Mutating a nanobody against a bacterial DUF2188 protein

The target is a bacterial DUF2188 domain-containing protein, possibly just one domain of it.

Target sequence: MEIVEIHSRDFWFKIVEFLQQNWALINVDESHKATIYFISDTSKVFDKITYSSKDEARNALRRNGFRRFAEDKEAQKFIDPPRPPYKIGNHPNGPRSSSGKFWLS

Starting nanobody: EVQLVESGGGLVQTGDSLRLSCAASGSVSISNNTAWFRQAPGKQRELVARVLVSGRINYADFAKVRFTISRDTAKQTVYLQMSSLRPEDTAVYYCAVYEDLVKYWGQGTQVTVSS

The site includes a stretch from Glu17 to Gln21, a strand-and-loop region from Ser40 to Phe46, a helix end and loop from Gln76 to Asp80, and a loop around His91. Numbering runs sequentially along each chain, without an antibody scheme. All structures and binding outcomes here are computed, not measured. Each mutant is made from the best design so far and compared with it, and every mutation is in the binder.

Q: Do serine in place of Val53 and threonine in place of Asn58, both in CDR2, raise, lower or preserve predicted binding?

A: They lower it sharply, and the mutant has no reliable pose. Val53 only grazes target Asp41 and Thr42, while Asn58 rests against target Phe78. Branched threonine may fit that ring poorly, but either mutation could be responsible.

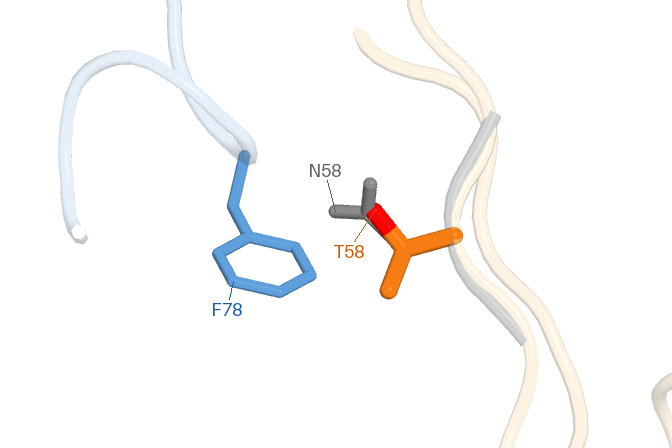
Threonine in place of Asn58 near target Phe78, overlaid on the earlier pose, with the old side chain gray, the new one orange and the target blue. Throughout, dashed lines are the polar contacts of just the one model drawn; the discussion ignores those that don't recur across predictions.

Q: Had the binder carried tyrosine in place of Asn33 and glutamate in place of Asp100, would its predicted hold be firmer?

A: No, far weaker, with no dependable pose. Asn33 in CDR1 hydrogen-bonds to target Asp41 and the Leu19 backbone, and Asp100 in CDR3 forms a salt bridge with target Lys44. Both replacements are larger and may overshoot these partners.

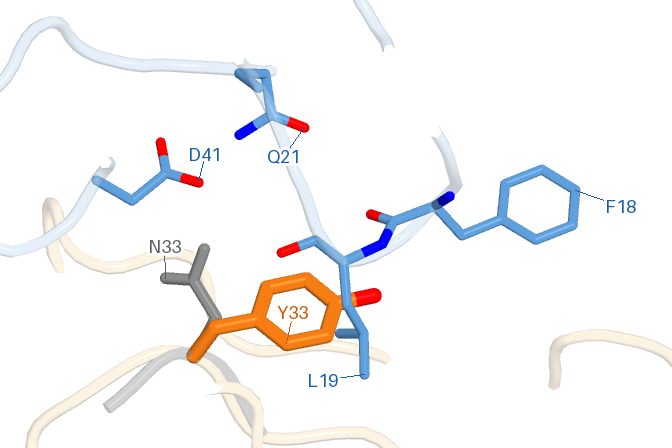
Tyrosine in place of Asn33, overlaid on the earlier pose, near target Leu19 and Asp41.

Q: Could aspartate in place of Ser54 and lysine in place of Arg56 cost the binder some predicted grip?

A: Yes, a great deal, and its placement becomes uncertain. Both CDR2 residues engage target Asp80, Ser54 by a hydrogen bond and Arg56 by a salt bridge. The new aspartate may repel Asp80, and lysine offers fewer hydrogen-bond donors than arginine.

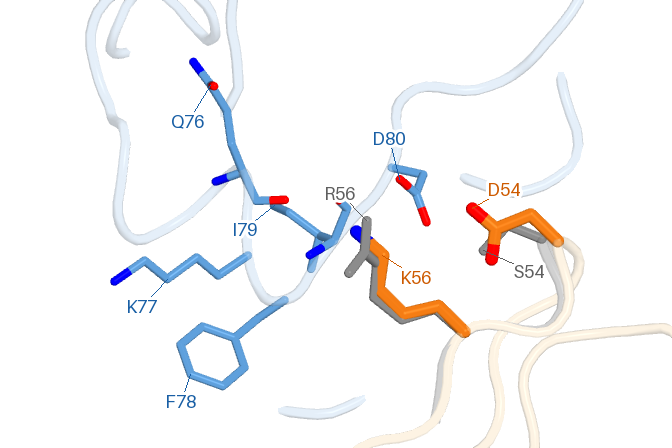
Aspartate in place of Ser54 and lysine in place of Arg56, overlaid on the earlier pose, beside target Gln76 to Asp80.

Q: Consider aspartate in place of Ser54 with threonine in place of Tyr98. What happens to predicted binding?

A: It falls steeply, and no convincing complex emerges. Tyr98 in CDR3 lies against target Leu19 and hydrogen-bonds to Gln20. Since an acid again approaches target Asp80, this says little about threonine itself.

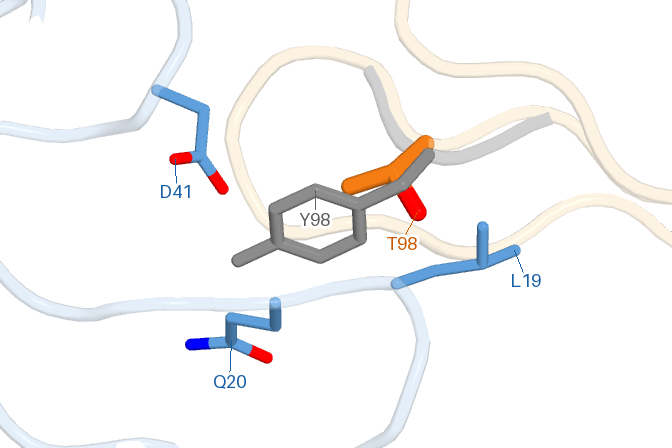
Threonine in place of Tyr98, overlaid on the earlier pose, near target Leu19, Gln20 and Asp41.

Q: Is the binder predicted to bind better with isoleucine in place of Thr34 and asparagine in place of Asp100?

A: No, much worse, with no trustworthy pose. Thr34 in CDR1 merely brushes target Leu19. Asparagine keeps Asp100's shape but lacks the charge that pairs with target Lys44, a plausible but unisolated cause.

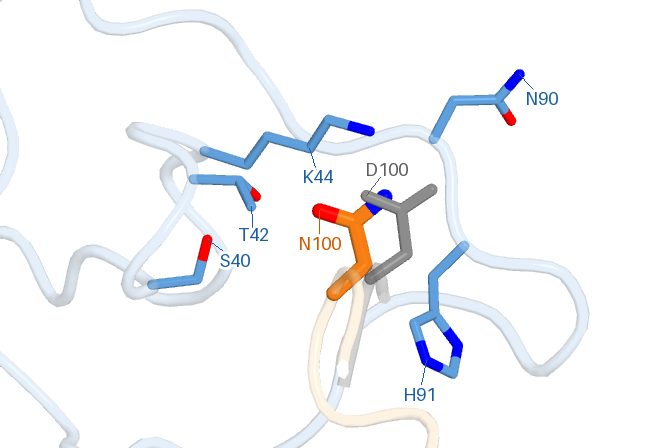
Asparagine in place of Asp100, overlaid on the earlier pose, near target Ser40, Thr42, Lys44 and His91.

Q: Are alanine in place of Ser31 and valine in place of Thr34 deleterious to predicted binding?

A: Yes, severely, leaving the pose unresolved. Neither CDR1 residue does much at the interface, so contacts do not explain this. Their hydroxyls might support the loop's shape.

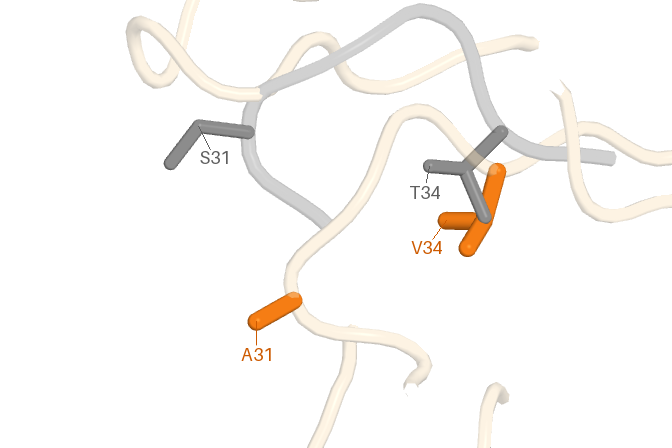
Alanine in place of Ser31 and valine in place of Thr34, with no target residue near enough to draw.

Q: Do phenylalanine in place of Leu101 and glutamate in place of Val102 raise, lower or preserve predicted binding?

A: They raise it, and both are carried forward. Phe101 in CDR3 keeps leucine's packing against target Phe46 and His91 and also reaches Ser40. Glu102 makes no lasting contact, and binder Asn33 stops packing against target Asp41. A ring suiting this aromatic patch is the likelier explanation, though the mutations are not separated.

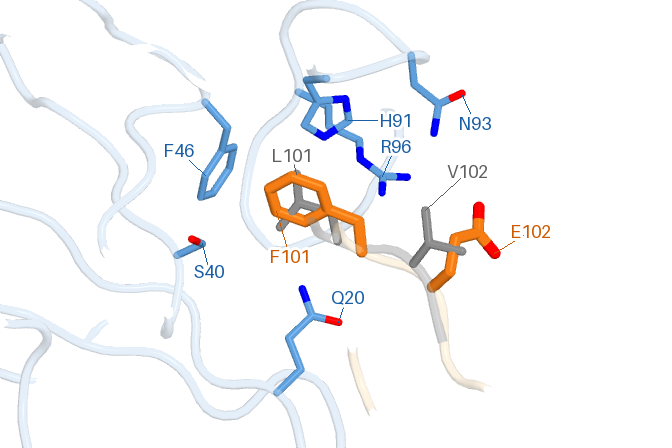
Phenylalanine in place of Leu101 and glutamate in place of Val102, near target Ser40, Phe46 and His91.

Q: With threonine in place of Asn32, arginine in place of Ser54 and tyrosine in place of Phe101, would the predicted hold be firmer?

A: No, far weaker, and no pose is credible. Asn32 in CDR1 only skims target Thr42. Arginine could complement target Asp80 but may be too bulky, while tyrosine brings a hydroxyl to the patch around target Phe46.

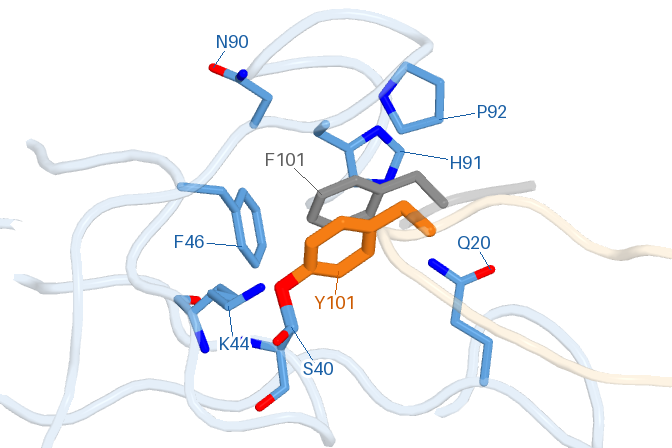
Tyrosine in place of Phe101, near target Ser40, Phe46 and His91.

Q: Could lysine in place of Arg50, tyrosine in place of Phe101 and arginine in place of Lys103 loosen the predicted grip?

A: Yes, drastically, with no settled pose. Arg50 in CDR2 hydrogen-bonds to the target backbone at Phe18 and Phe78, a span lysine may not manage. Arginine could retain the CDR3 salt bridge from Lys103 to target Glu17, and Tyr101 is again suspect.

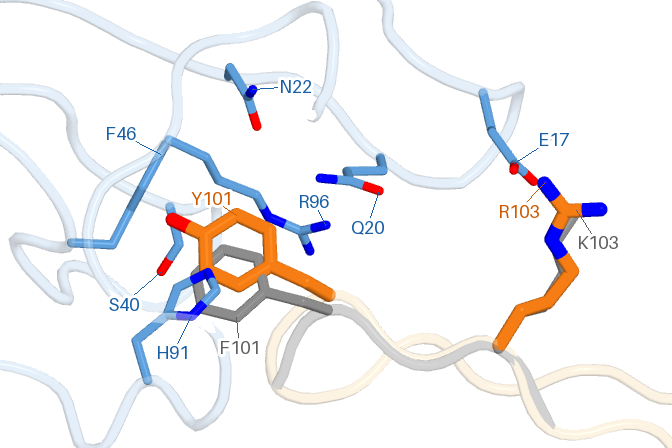
Tyrosine in place of Phe101 and arginine in place of Lys103, overlaid on the earlier pose, near target Glu17, Phe46 and His91.

Q: Consider arginine in place of Ser54 with glutamate in place of Arg56. How does predicted binding respond?

A: It drops greatly, and the docking is unreliable. Glutamate puts a like charge where Arg56 pairs with target Asp80, and cannot donate its hydrogen bonds to the Gln76 and Lys77 backbone. The relocated arginine apparently does not compensate.

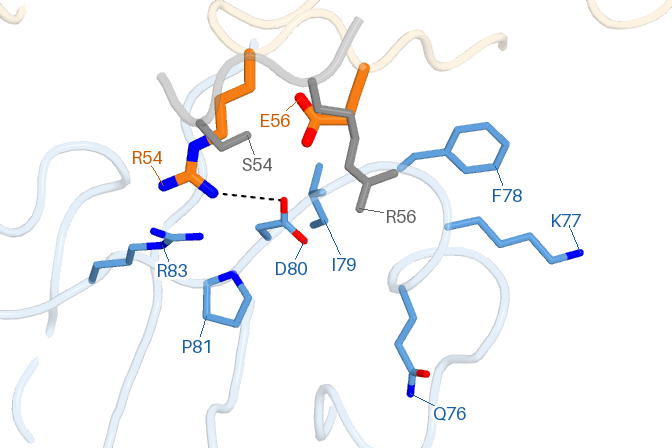
Arginine in place of Ser54 and glutamate in place of Arg56, beside target Gln76 to Asp80.

Q: Does the binder bind better, by prediction, with lysine in place of Arg56 and threonine in place of Lys103?

A: No, worse. Lys56 keeps the salt bridge to target Asp80 but trades the backbone hydrogen bond at Lys77 for one at Ile79. Thr103 gives up the salt bridge to target Glu17, and binder Arg50 stops packing on target Phe18. Either mutation might account for the decline.

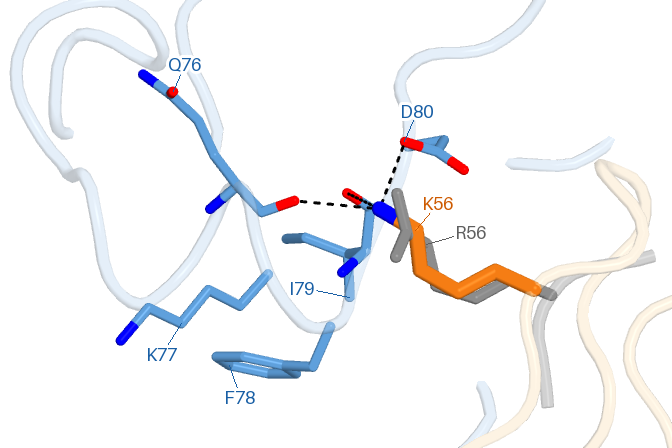
Lysine in place of Arg56, beside target Gln76 to Asp80.

Q: Are leucine in place of Val53 and tyrosine in place of Phe101 deleterious in the model?

A: Yes, strongly, and the pose is indeterminate. Leucine enlarges a residue at the edge of the interface. Tyr101 has now accompanied steep declines with differing partners, suggesting that its hydroxyl is unwelcome near target Phe46 and His91.

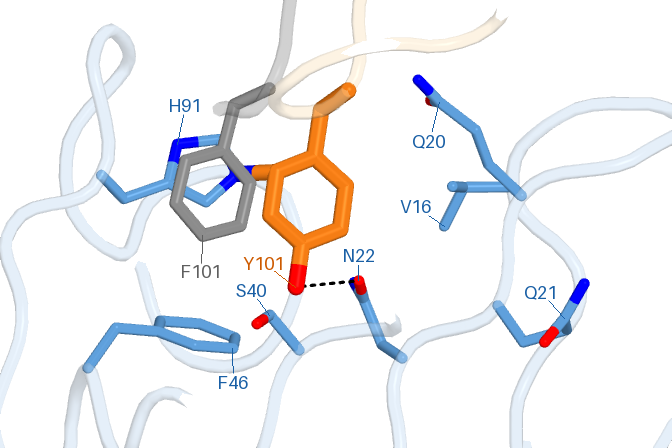
Tyrosine in place of Phe101, near target Gln20, Ser40, Phe46 and His91.

Q: Do phenylalanine in place of Ser54, arginine in place of Asn58 and aspartate in place of Tyr98 raise, lower or preserve predicted binding?

A: They lower it greatly, leaving no clear pose. Phenylalanine cannot make serine's hydrogen bond to target Asp80, arginine may crowd target Phe78, and aspartate sets a charge beside hydrophobic target Leu19. Any of these could matter.

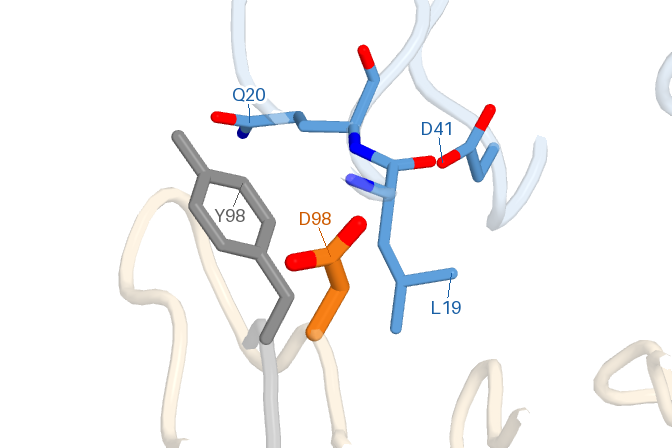
Aspartate in place of Tyr98, near target Leu19, Gln20 and Asp41.

Q: Had the binder carried glutamate in place of Ile57 and serine in place of Tyr98, would its predicted hold be firmer?

A: Yes, firmer, and both are kept. CDR2 position 57 makes no persistent contact either way. Ser98 gives up target Gln20 but still touches Leu19 and hydrogen-bonds to its backbone. Binder Asp100 now packs against target Ser40 and Thr42 and bonds to the Thr42 backbone, so removing the ring may let CDR3 settle closer.

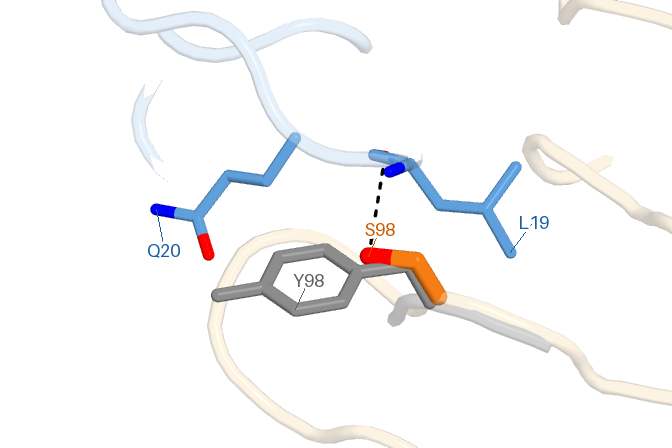
Serine in place of Tyr98, near target Leu19 and Gln20.

Q: Could lysine in place of Arg56 and tyrosine in place of Ser98 cost some predicted grip?

A: Yes, a lot. Tyr98 regains target Gln20, but binder Asp100 loses Ser40 and its bond to the Thr42 backbone, consistent with the ring holding CDR3 away. Lys56 still pairs with target Asp80 but lets go of Lys77, and may share the blame.

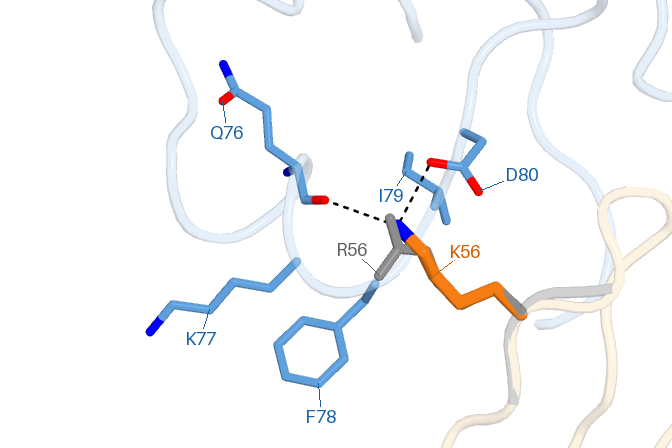
Lysine in place of Arg56, beside target Gln76 to Asp80.

Q: Consider glycine in place of Ala35, aspartate in place of Glu99 and threonine in place of Lys103. What happens to predicted binding?

A: It rises, and all three are kept. Gly35 in CDR1 hardly reaches target Leu19, but framework Phe37 now packs there, perhaps using the freed space. Asp99 in CDR3 makes no regular contact, Thr103 hydrogen-bonds to target Glu17, and the binder's Asp100 backbone bonds to target Gln20. Some packing on target Phe18, Lys77 and Pro92 is lost. Thr103 also appeared in a weaker mutant, so credit belongs to the combination.

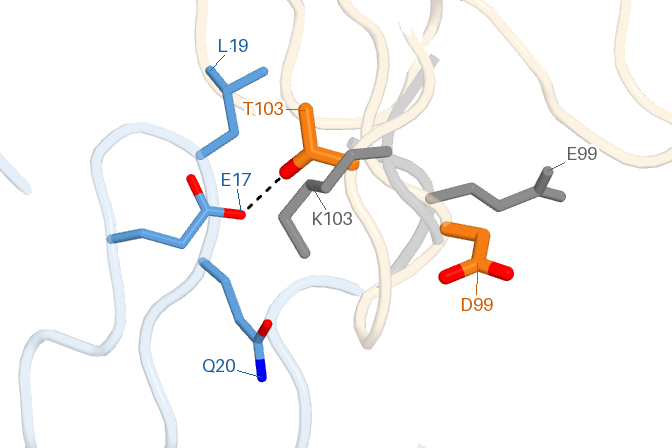
Aspartate in place of Glu99 and threonine in place of Lys103, near target Glu17, Leu19 and Gln20.

This mutant is the best overall, with a confidently modelled interface and far better predicted binding than the start. It carries Gly35, Glu57, Ser98, Asp99, Phe101, Glu102 and Thr103.

Final nanobody: EVQLVESGGGLVQTGDSLRLSCAASGSVSISNNTGWFRQAPGKQRELVARVLVSGRENYADFAKVRFTISRDTAKQTVYLQMSSLRPEDTAVYYCAVSDDFETYWGQGTQVTVSS

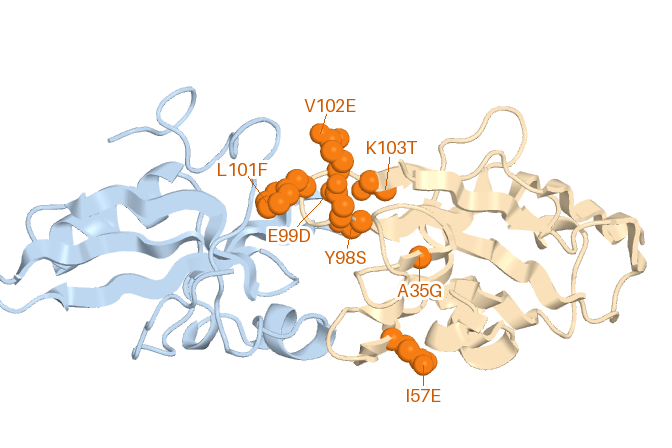
The final complex, with the target pale blue, the binder pale orange and side chains that differ from the start as orange spheres.

The predictions favor covering target Phe18 and Leu19 with the binder's hydrophobic Phe37 and Leu47, while Asn33 and Arg50 hydrogen-bond to their backbone. In CDR2, they favor small polar Ser54 and positive Arg56 at target Asp80, with Leu52 against Ile79 and Asn58 against Phe78. In CDR3, they favor small Ser98 beside target Leu19, a short acid at 100 for Ser40, Thr42 and Lys44, phenylalanine at 101 against Phe46 and His91, and a hydrogen-bond donor at 103 for Glu17.

They disfavor acids facing target Asp80, bulk at binder positions 33 and 54, lysine at 56, tyrosine at 101, and replacing Asp100 or Thr34. Every mutant combines mutations, so each preference remains an inference.